Substitution trials on a nanobody against a transthyretin-like protein

The target was a transthyretin-like family protein from Panagrolaimus, possibly a single domain of it.

Target sequence: MFGFSTAGLLSRTQSTAIRGSVICGGKRFGTVRLELWDKDRTDPDDLMMKPVKISYGDTFTLEGKENELTTIDPELRIIHNCGYENERCLKKSIVLISDEYVTDGPIPKKLFRAGTIDLRKMKSTDTKECN

Starting nanobody: QVQLVESGGGSVQAGGSLRLSCAASGNTYSIDIMGWFRQGPGKEREGVASINTRDGSTYYTDSVKGRFTISQDNAKNTIYLQMNSLKPEDTAMYFCAGRSGIGVGLHSPVAYEYWGRGTQVTVSS

Co-folded model of the target and the binder:
Amino acid sequence: MFGFSTAGLLSRTQSTAIRGSVICGGKRFGTVRLELWDKDRTDPDDLMMKPVKISYGDTFTLEGKENELTTIDPELRIIHNCGYENERCLKKSIVLISDEYVTDGPIPKKLFRAGTIDLRKMKSTDTKECN
Amino acid sequence: QVQLVESGGGSVQAGGSLRLSCAASGNTYSIDIMGWFRQGPGKEREGVASINTRDGSTYYTDSVKGRFTISQDNAKNTIYLQMNSLKPEDTAMYFCAGRSGIGVGLHSPVAYEYWGRGTQVTVSS
Repeated sequence: MFGFSTAGLLSRTQSTAIRGSVICGGKRFGTVRLELWDKDRTDPDDLMMKPVKISYGDTFTLEGKENELTTIDPELRIIHNCGYENERCLKKSIVLISDEYVTDGPIPKKLFRAGTIDLRKMKSTDTKECN
Repeated sequence: QVQLVESGGGSVQAGGSLRLSCAASGNTYSIDIMGWFRQGPGKEREGVASINTRDGSTYYTDSVKGRFTISQDNAKNTIYLQMNSLKPEDTAMYFCAGRSGIGVGLHSPVAYEYWGRGTQVTVSS
């Protein structure tokens, strides 16, 4: 089959990359789950990459892609219990990734460096993941 | 301050095998993922294989699955790429790369912090 790039012809493959670390200020130990999403999506089939678990203080680098006609609005969702260890349900905190870190194509060309993300300084909302 | 040094490149007939090595030195504790990239004439650098040095997980680009194997020897801070059933389209400069940060899958060049100078692989028909 004679091949050619179809990302811009049939559907738009778009990608992004983010690096950072996550802490829960005042706590040494704990884990979080990192998920990369296009904004407002909730269907697991719409995940931009396979979720990753890390410990507080670990550095992460994530890449994700999505086929979408309009420009994606990527966000990192951090699933955690920082400051809510006695509650049954996990929390979600969101880091927005600006459009300048969106690549038109399956391979990211720019890396968003988020730095150290302190979950104690972020807004957290409930998830449906409960015990 | 990490140095990556590739070796094992060369010329081989189609169907043959080569084994590449990449020795890491310096502050290697900062490296969580190592991988192989390649760049053919007039083409962009593309990922070939990667390995998470902490848990041993591996990832491959589709065109090399079943033919290439990435592995590591942590005692020597070295990764390998065993390349079997080589094809002319595998001809490229092969680069070793390393990065910090936990993640999954094969990553793009922008995510890698440390790069070797490359070793040439030439596969003739």

Residues are numbered sequentially along each chain, not by an antibody scheme. Every structure and binding outcome here came from prediction, not measurement.

The starting design sat on the target's strands and adjoining loops, mostly through CDR3. Its Ile102 paired backbone to backbone with target Thr59 and Thr61 and packed against target Ile54 and Asp58. Binder Arg99 and Ser100 hydrogen-bonded to target Thr61, while binder His107 and Ser108 met target Glu63. Binder Val110 lay against the target's Pro108–Lys110 loop, and binder Ala111 and Glu113 engaged target Arg19. Framework Glu44 formed a salt bridge with target Lys109. Each trial was made on the best design so far, called the template.

Trial 1. S100I replaced a CDR3 serine whose backbone hydrogen-bonded to target Thr61. Scored against the template, the variant was predicted to bind better, and it was carried forward. Ile100 kept the backbone bond and packed against target Thr59. Elsewhere, binder Glu113 gained a salt bridge to target Arg113, while binder Arg99 and Ser108 lost hydrogen bonds. Isoleucine favors extended backbone and can cover a threonine's methyl group, which probably suited this strand.

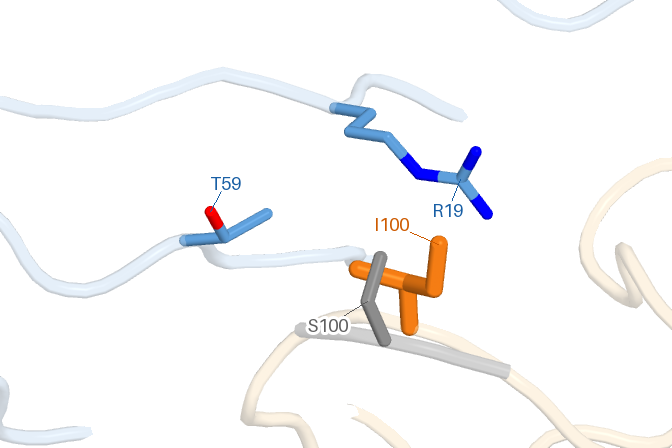
S100I near target Arg19 and Thr59, with the old side chain gray, the new one orange and target residues blue. Only one of the repeated predictions is pictured each time, with dashes for its possible hydrogen bonds; only those that persist from model to model count as bonds in the text.

Trial 2. R99K and L106G were made together in CDR3. Arg99 had packed on target Thr61 and bonded to its backbone, and Leu106 had rested against target Thr61 and Glu63. The modelled interface was less stable, so the template stayed. Lys99 kept the packing without the bond, and Gly106 only grazed Glu63. Either loss, or glycine's flexibility, could have been responsible.

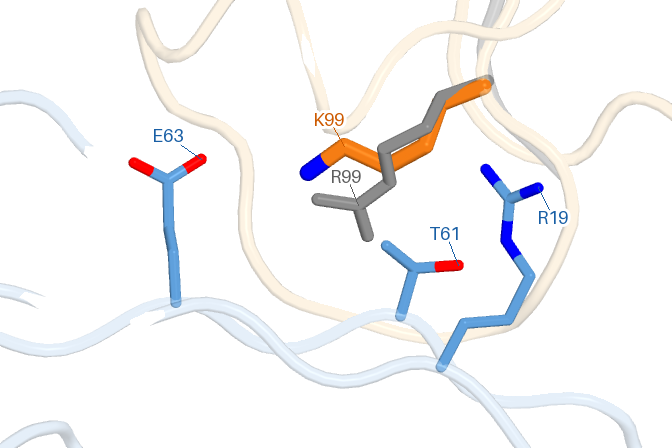
R99K with target Arg19, Thr61 and Glu63.

Trial 3. V104T altered a CDR3 valine that only brushed target Lys50 and Val52. The substitution left predicted affinity about the same and was not kept. Thr104 packed against target Met49 and bonded to the backbone of target Glu63, and binder Ile100 gained a backbone bond to target Arg19. The cost of stripping water from the new hydroxyl may have offset these gains.

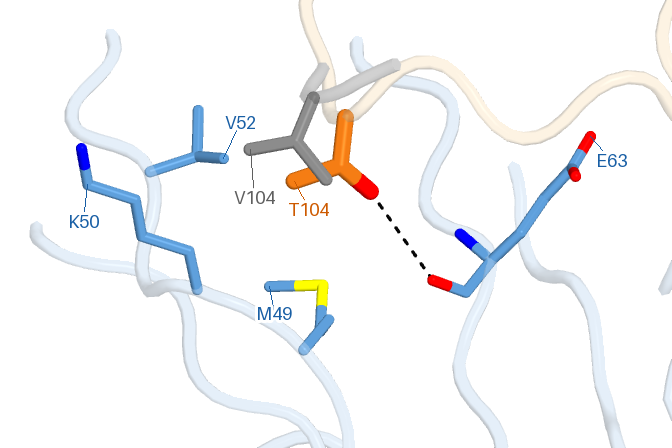
V104T with target Met49, Lys50, Val52 and Glu63.

Trial 4. E113D shortened the CDR3 acid that formed salt bridges with target Arg19 and Arg113. Predicted binding was judged better, and this variant became the template. Asp113 retained only the Arg19 bridge. Binder Ile100 gained a backbone bond to Arg19, while binder Arg99 lost its bond to the target Thr61 backbone. The contacts alone did not explain the gain, though a shorter acid may give up less freedom on pairing with arginine.

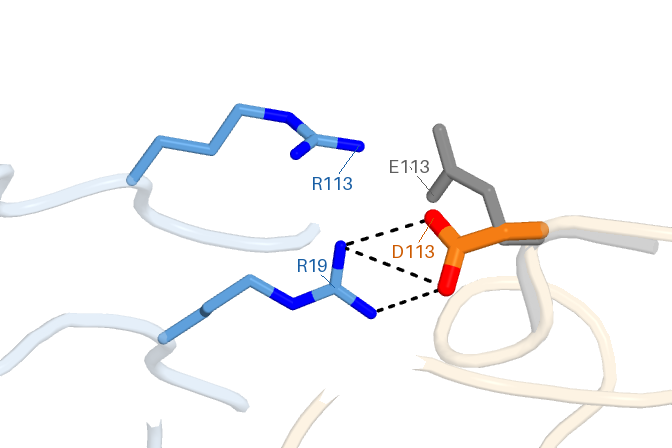
E113D with target Arg19 and Arg113.

Trial 5. A111Y was combined with D113E. Both old binder residues had engaged target Arg19, Ala111 through its backbone and Asp113 through its charge. The predicted interface was far less stable, and the pair was dropped. The nanobody could no longer be placed reliably on the target. Since earlier templates had accommodated Glu113, crowding by the tyrosine ring was a plausible cause, but it was not tested alone.

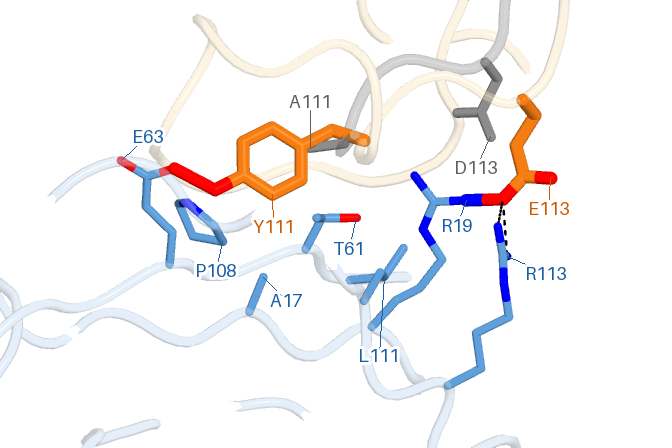
A111Y and D113E with target residues including Arg19, Thr61, Leu111 and Arg113.

Trial 6. V110E put an acid in place of the CDR3 valine lying against target Lys109, Lys110 and Leu111. The substitution sharply decreased predicted affinity and was discarded. Glu110 touched only Lys109 and formed no salt bridge. Despite its lysines, this loop seemed to offer mainly a nonpolar surface, since lysine stems are hydrocarbon.

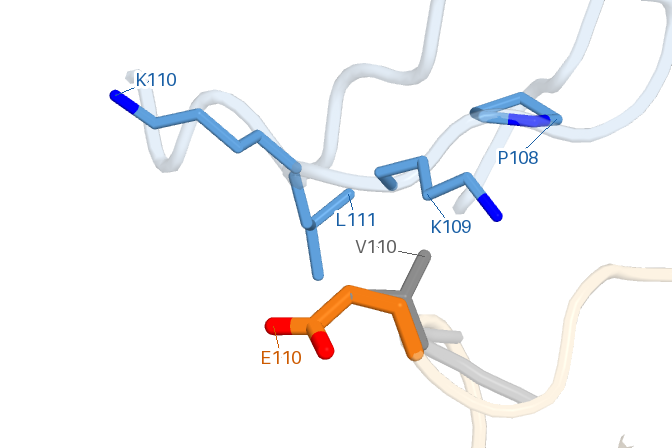
V110E with target Pro108, Lys109, Lys110 and Leu111.

Trial 7. V104T was tried on the Asp113 template, where Val104 packed against target Val52. Its computed binding was judged about equivalent, and the template was unchanged. Thr104 bonded to the backbones of target Thr61 and Glu63, and binder Arg54 gained a salt bridge to target Asp58. However, binder Ile102, Ser108 and Val110 lost contacts with target Asp58, Pro108 and Leu111, respectively. Gains and losses apparently balanced.

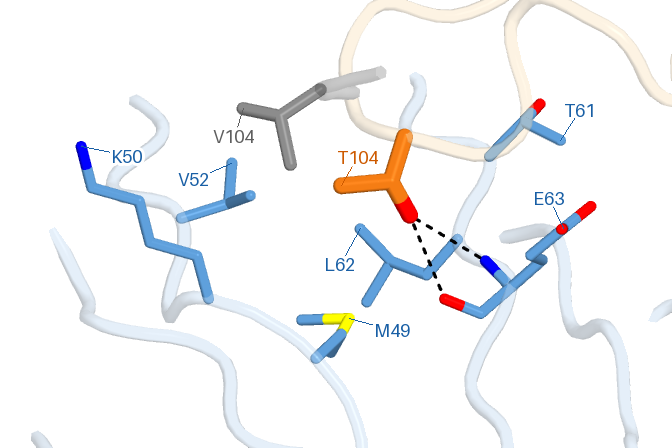
V104T with target residues including Val52, Thr61 and Glu63.

Trial 8. S108A and A111L were made together in CDR3. Ser108 had bonded through its backbone to target Glu63, and had packed on target Pro108 and bonded to its backbone. Ala111 had made a backbone bond to target Arg19. The modelled interface was about as stable as before, and neither substitution was kept. Ala108 lost the bond to Pro108. Binder Leu111 kept the Arg19 bond and reached target Thr61, Glu63 and Leu111, but binder Val110 lost its contact with target Leu111. The new packing may partly have replaced the old.

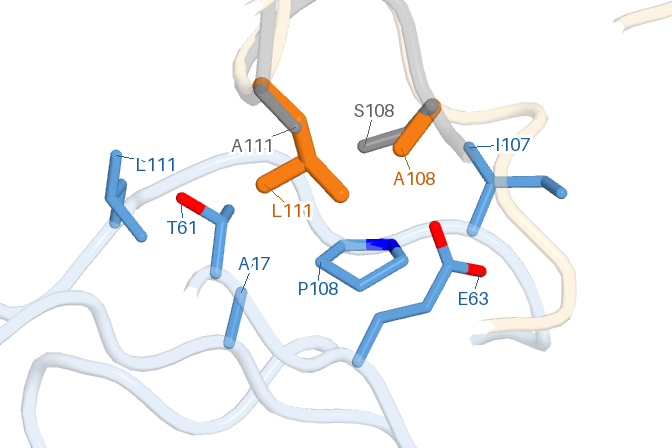
S108A and A111L with target residues including Thr61, Glu63, Pro108 and Leu111.

Trial 9. S108D placed an acid where the binder's serine contacted target Glu63 and Pro108. Predicted affinity fell steeply, and the template stayed. Asp108 packed against target Glu63, Ile107 and Pro108, but lost the serine's hydrogen bonds and brought its negative charge close to Glu63. Repulsion was the likely reason.

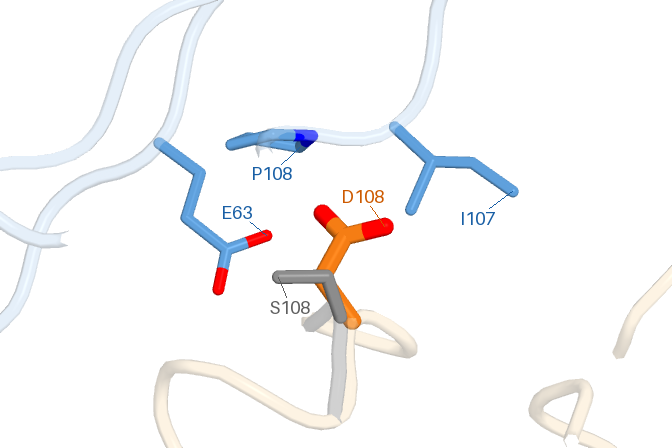
S108D with target Glu63, Ile107 and Pro108.

Trial 10. S108H put an imidazole ring at the same site between target Glu63 and Pro108. The variant was predicted to bind worse than the template and was set aside. His108 hydrogen-bonded to Glu63 and packed against it and target Ile107 and Pro108, though the bond to the Pro108 backbone was gone. These fuller contacts did not account for the decline; the ring may have been too bulky.

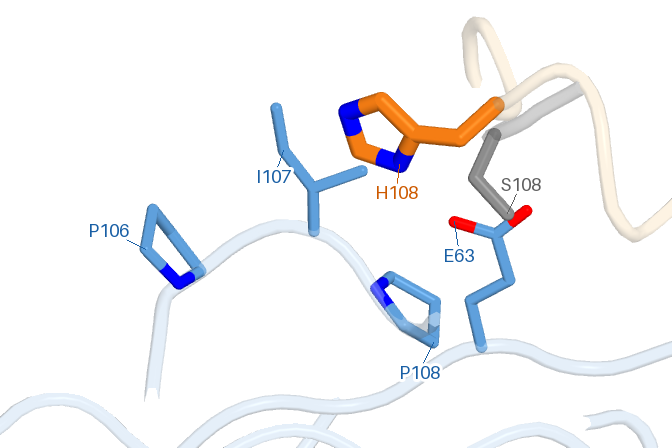
S108H with target Glu63, Pro106, Ile107 and Pro108.

Trial 11. S108A alone removed the hydroxyl that had bonded to the backbone of target Pro108. The computed interface was about as stable as before, and serine was retained. Ala108 kept the backbone bond to target Glu63 and the packing on Pro108. Being small and uncharged seemed to matter more here than having a hydroxyl.

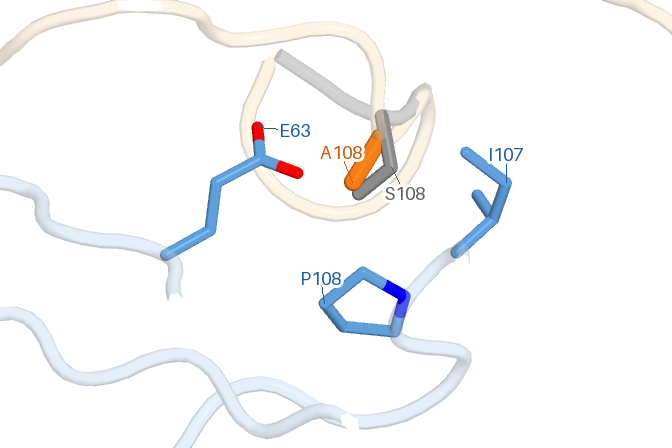
S108A with target Glu63, Ile107 and Pro108.

Trial 12. V104T was combined with A111L. Val104 had touched target Val52, and Ala111 had bonded through its backbone to target Arg19. The pair increased predicted affinity and entered the template. Thr104 packed against target Met49 and bonded to the backbones of target Thr61 and Glu63. Binder Leu111 kept the Arg19 bond and packed against target Thr61 and Leu111. Binder Arg99 regained its Thr61 bond and Asp113 bridged to target Arg113, while binder Ile102, Ser108 and Val110 gave up some contact. Both substitutions had appeared in neutral trials, so they may have cooperated, but A111L was never tested alone.

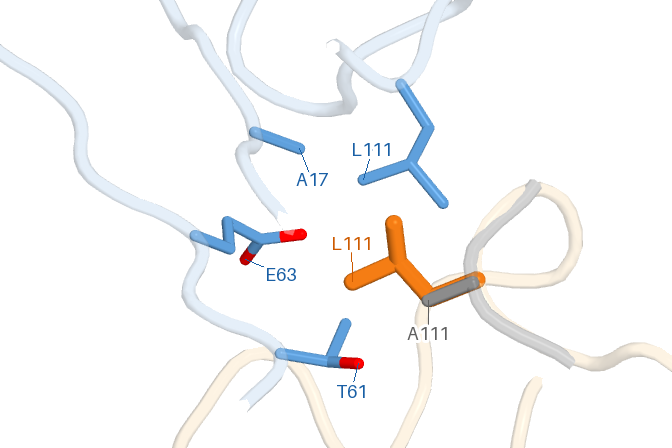
A111L with target Ala17, Thr61, Glu63 and Leu111.

Trial 13. R54Y replaced the CDR2 arginine that formed a salt bridge with target Asp58. Predicted binding was judged equivalent, and arginine stayed. Tyr54 made no lasting contact with the target, suggesting that the bridge had contributed little.

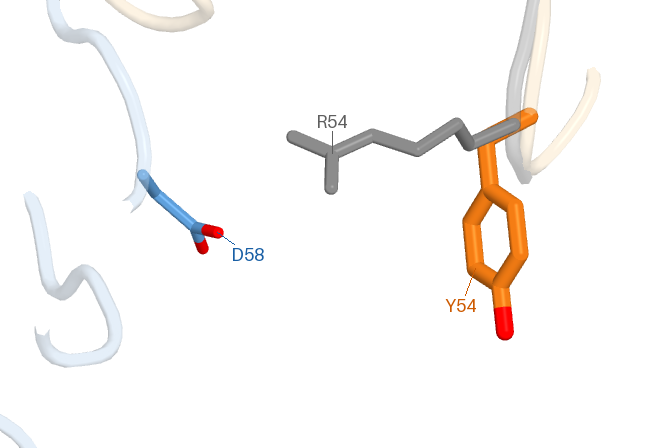
R54Y with target Asp58.

Trial 14. R54F exchanged the same partner of target Asp58 for a nonpolar ring. The modelled interface was about as stable as the template's, which was kept. Phe54 also found no consistent contact. The bridge may have been exposed to water, which weakens charge pairs.

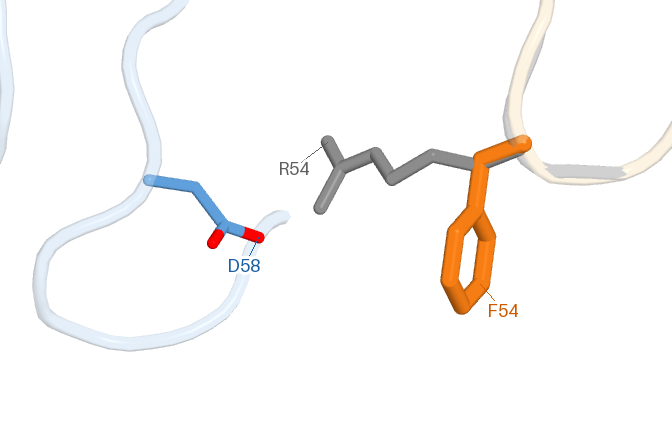
R54F with target Asp58.

Trial 15. D32S changed a CDR1 aspartate that only grazed target Thr59. The substitution decreased predicted affinity and was not adopted. Ser32 had no stable target contact, and binder Asp113 lost its bridge to target Arg113. The contacts explained this poorly, since trial 4 had lost that bridge without penalty. Asp32 may have helped position CDR3.

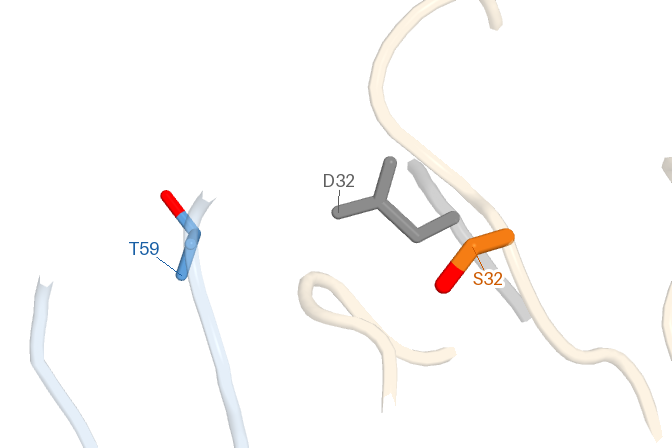
D32S with target Thr59.

Trial 16. D113Y replaced the binder acid paired with target Arg19 and Arg113. The variant was predicted to bind far worse, and the template stayed. Tyr113 made no persistent target contact. Losing the negative charge beside these arginines was the likely cause, though the ring's bulk may have contributed.

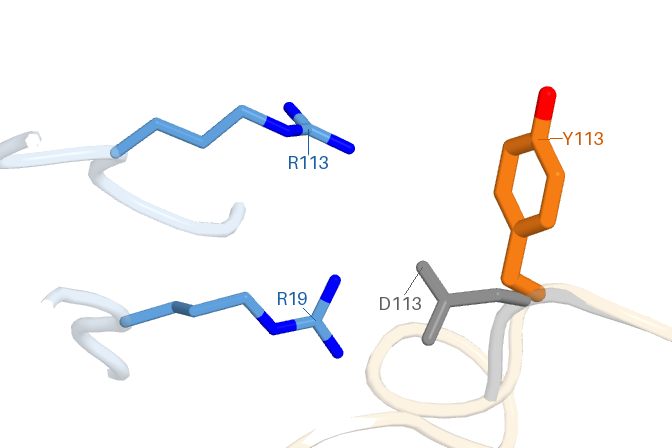
D113Y with target Arg19 and Arg113.

The best design came from trial 12 and carried S100I, V104T, A111L and E113D. It was predicted to bind far better than the start, with a confidently modelled interface.

Final nanobody: QVQLVESGGGSVQAGGSLRLSCAASGNTYSIDIMGWFRQGPGKEREGVASINTRDGSTYYTDSVKGRFTISQDNAKNTIYLQMNSLKPEDTAMYFCAGRIGIGTGLHSPVLYDYWGRGTQVTVSS

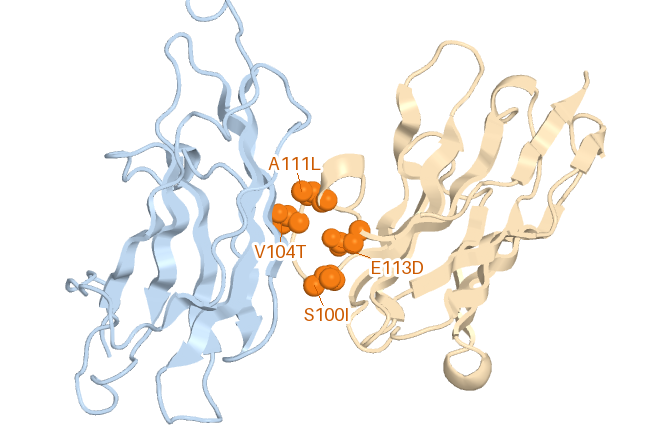
The final complex, with the target pale blue, the binder pale orange and side chains that differ from the start as orange spheres.

Against this target, the predictions favored a CDR3 that follows the Thr59–Glu63 stretch, making backbone hydrogen bonds from binder positions 100, 102 and 104. They preferred isoleucine at 100 beside target Thr59, nonpolar valine at 110 against the target's lysine-bearing loop, and an acid at 113 facing target Arg19, with aspartate ahead of glutamate. Binder position 108 suited a small, uncharged residue, and Thr104 and Leu111 were favored as a pair. Binder position 54 tolerated aromatic rings, whereas Asp32 was worth keeping despite its slight contact. The predictions disfavored aspartate or histidine at 108, glutamate at 110, tyrosine at 113, and the combinations R99K with L106G and A111Y with D113E.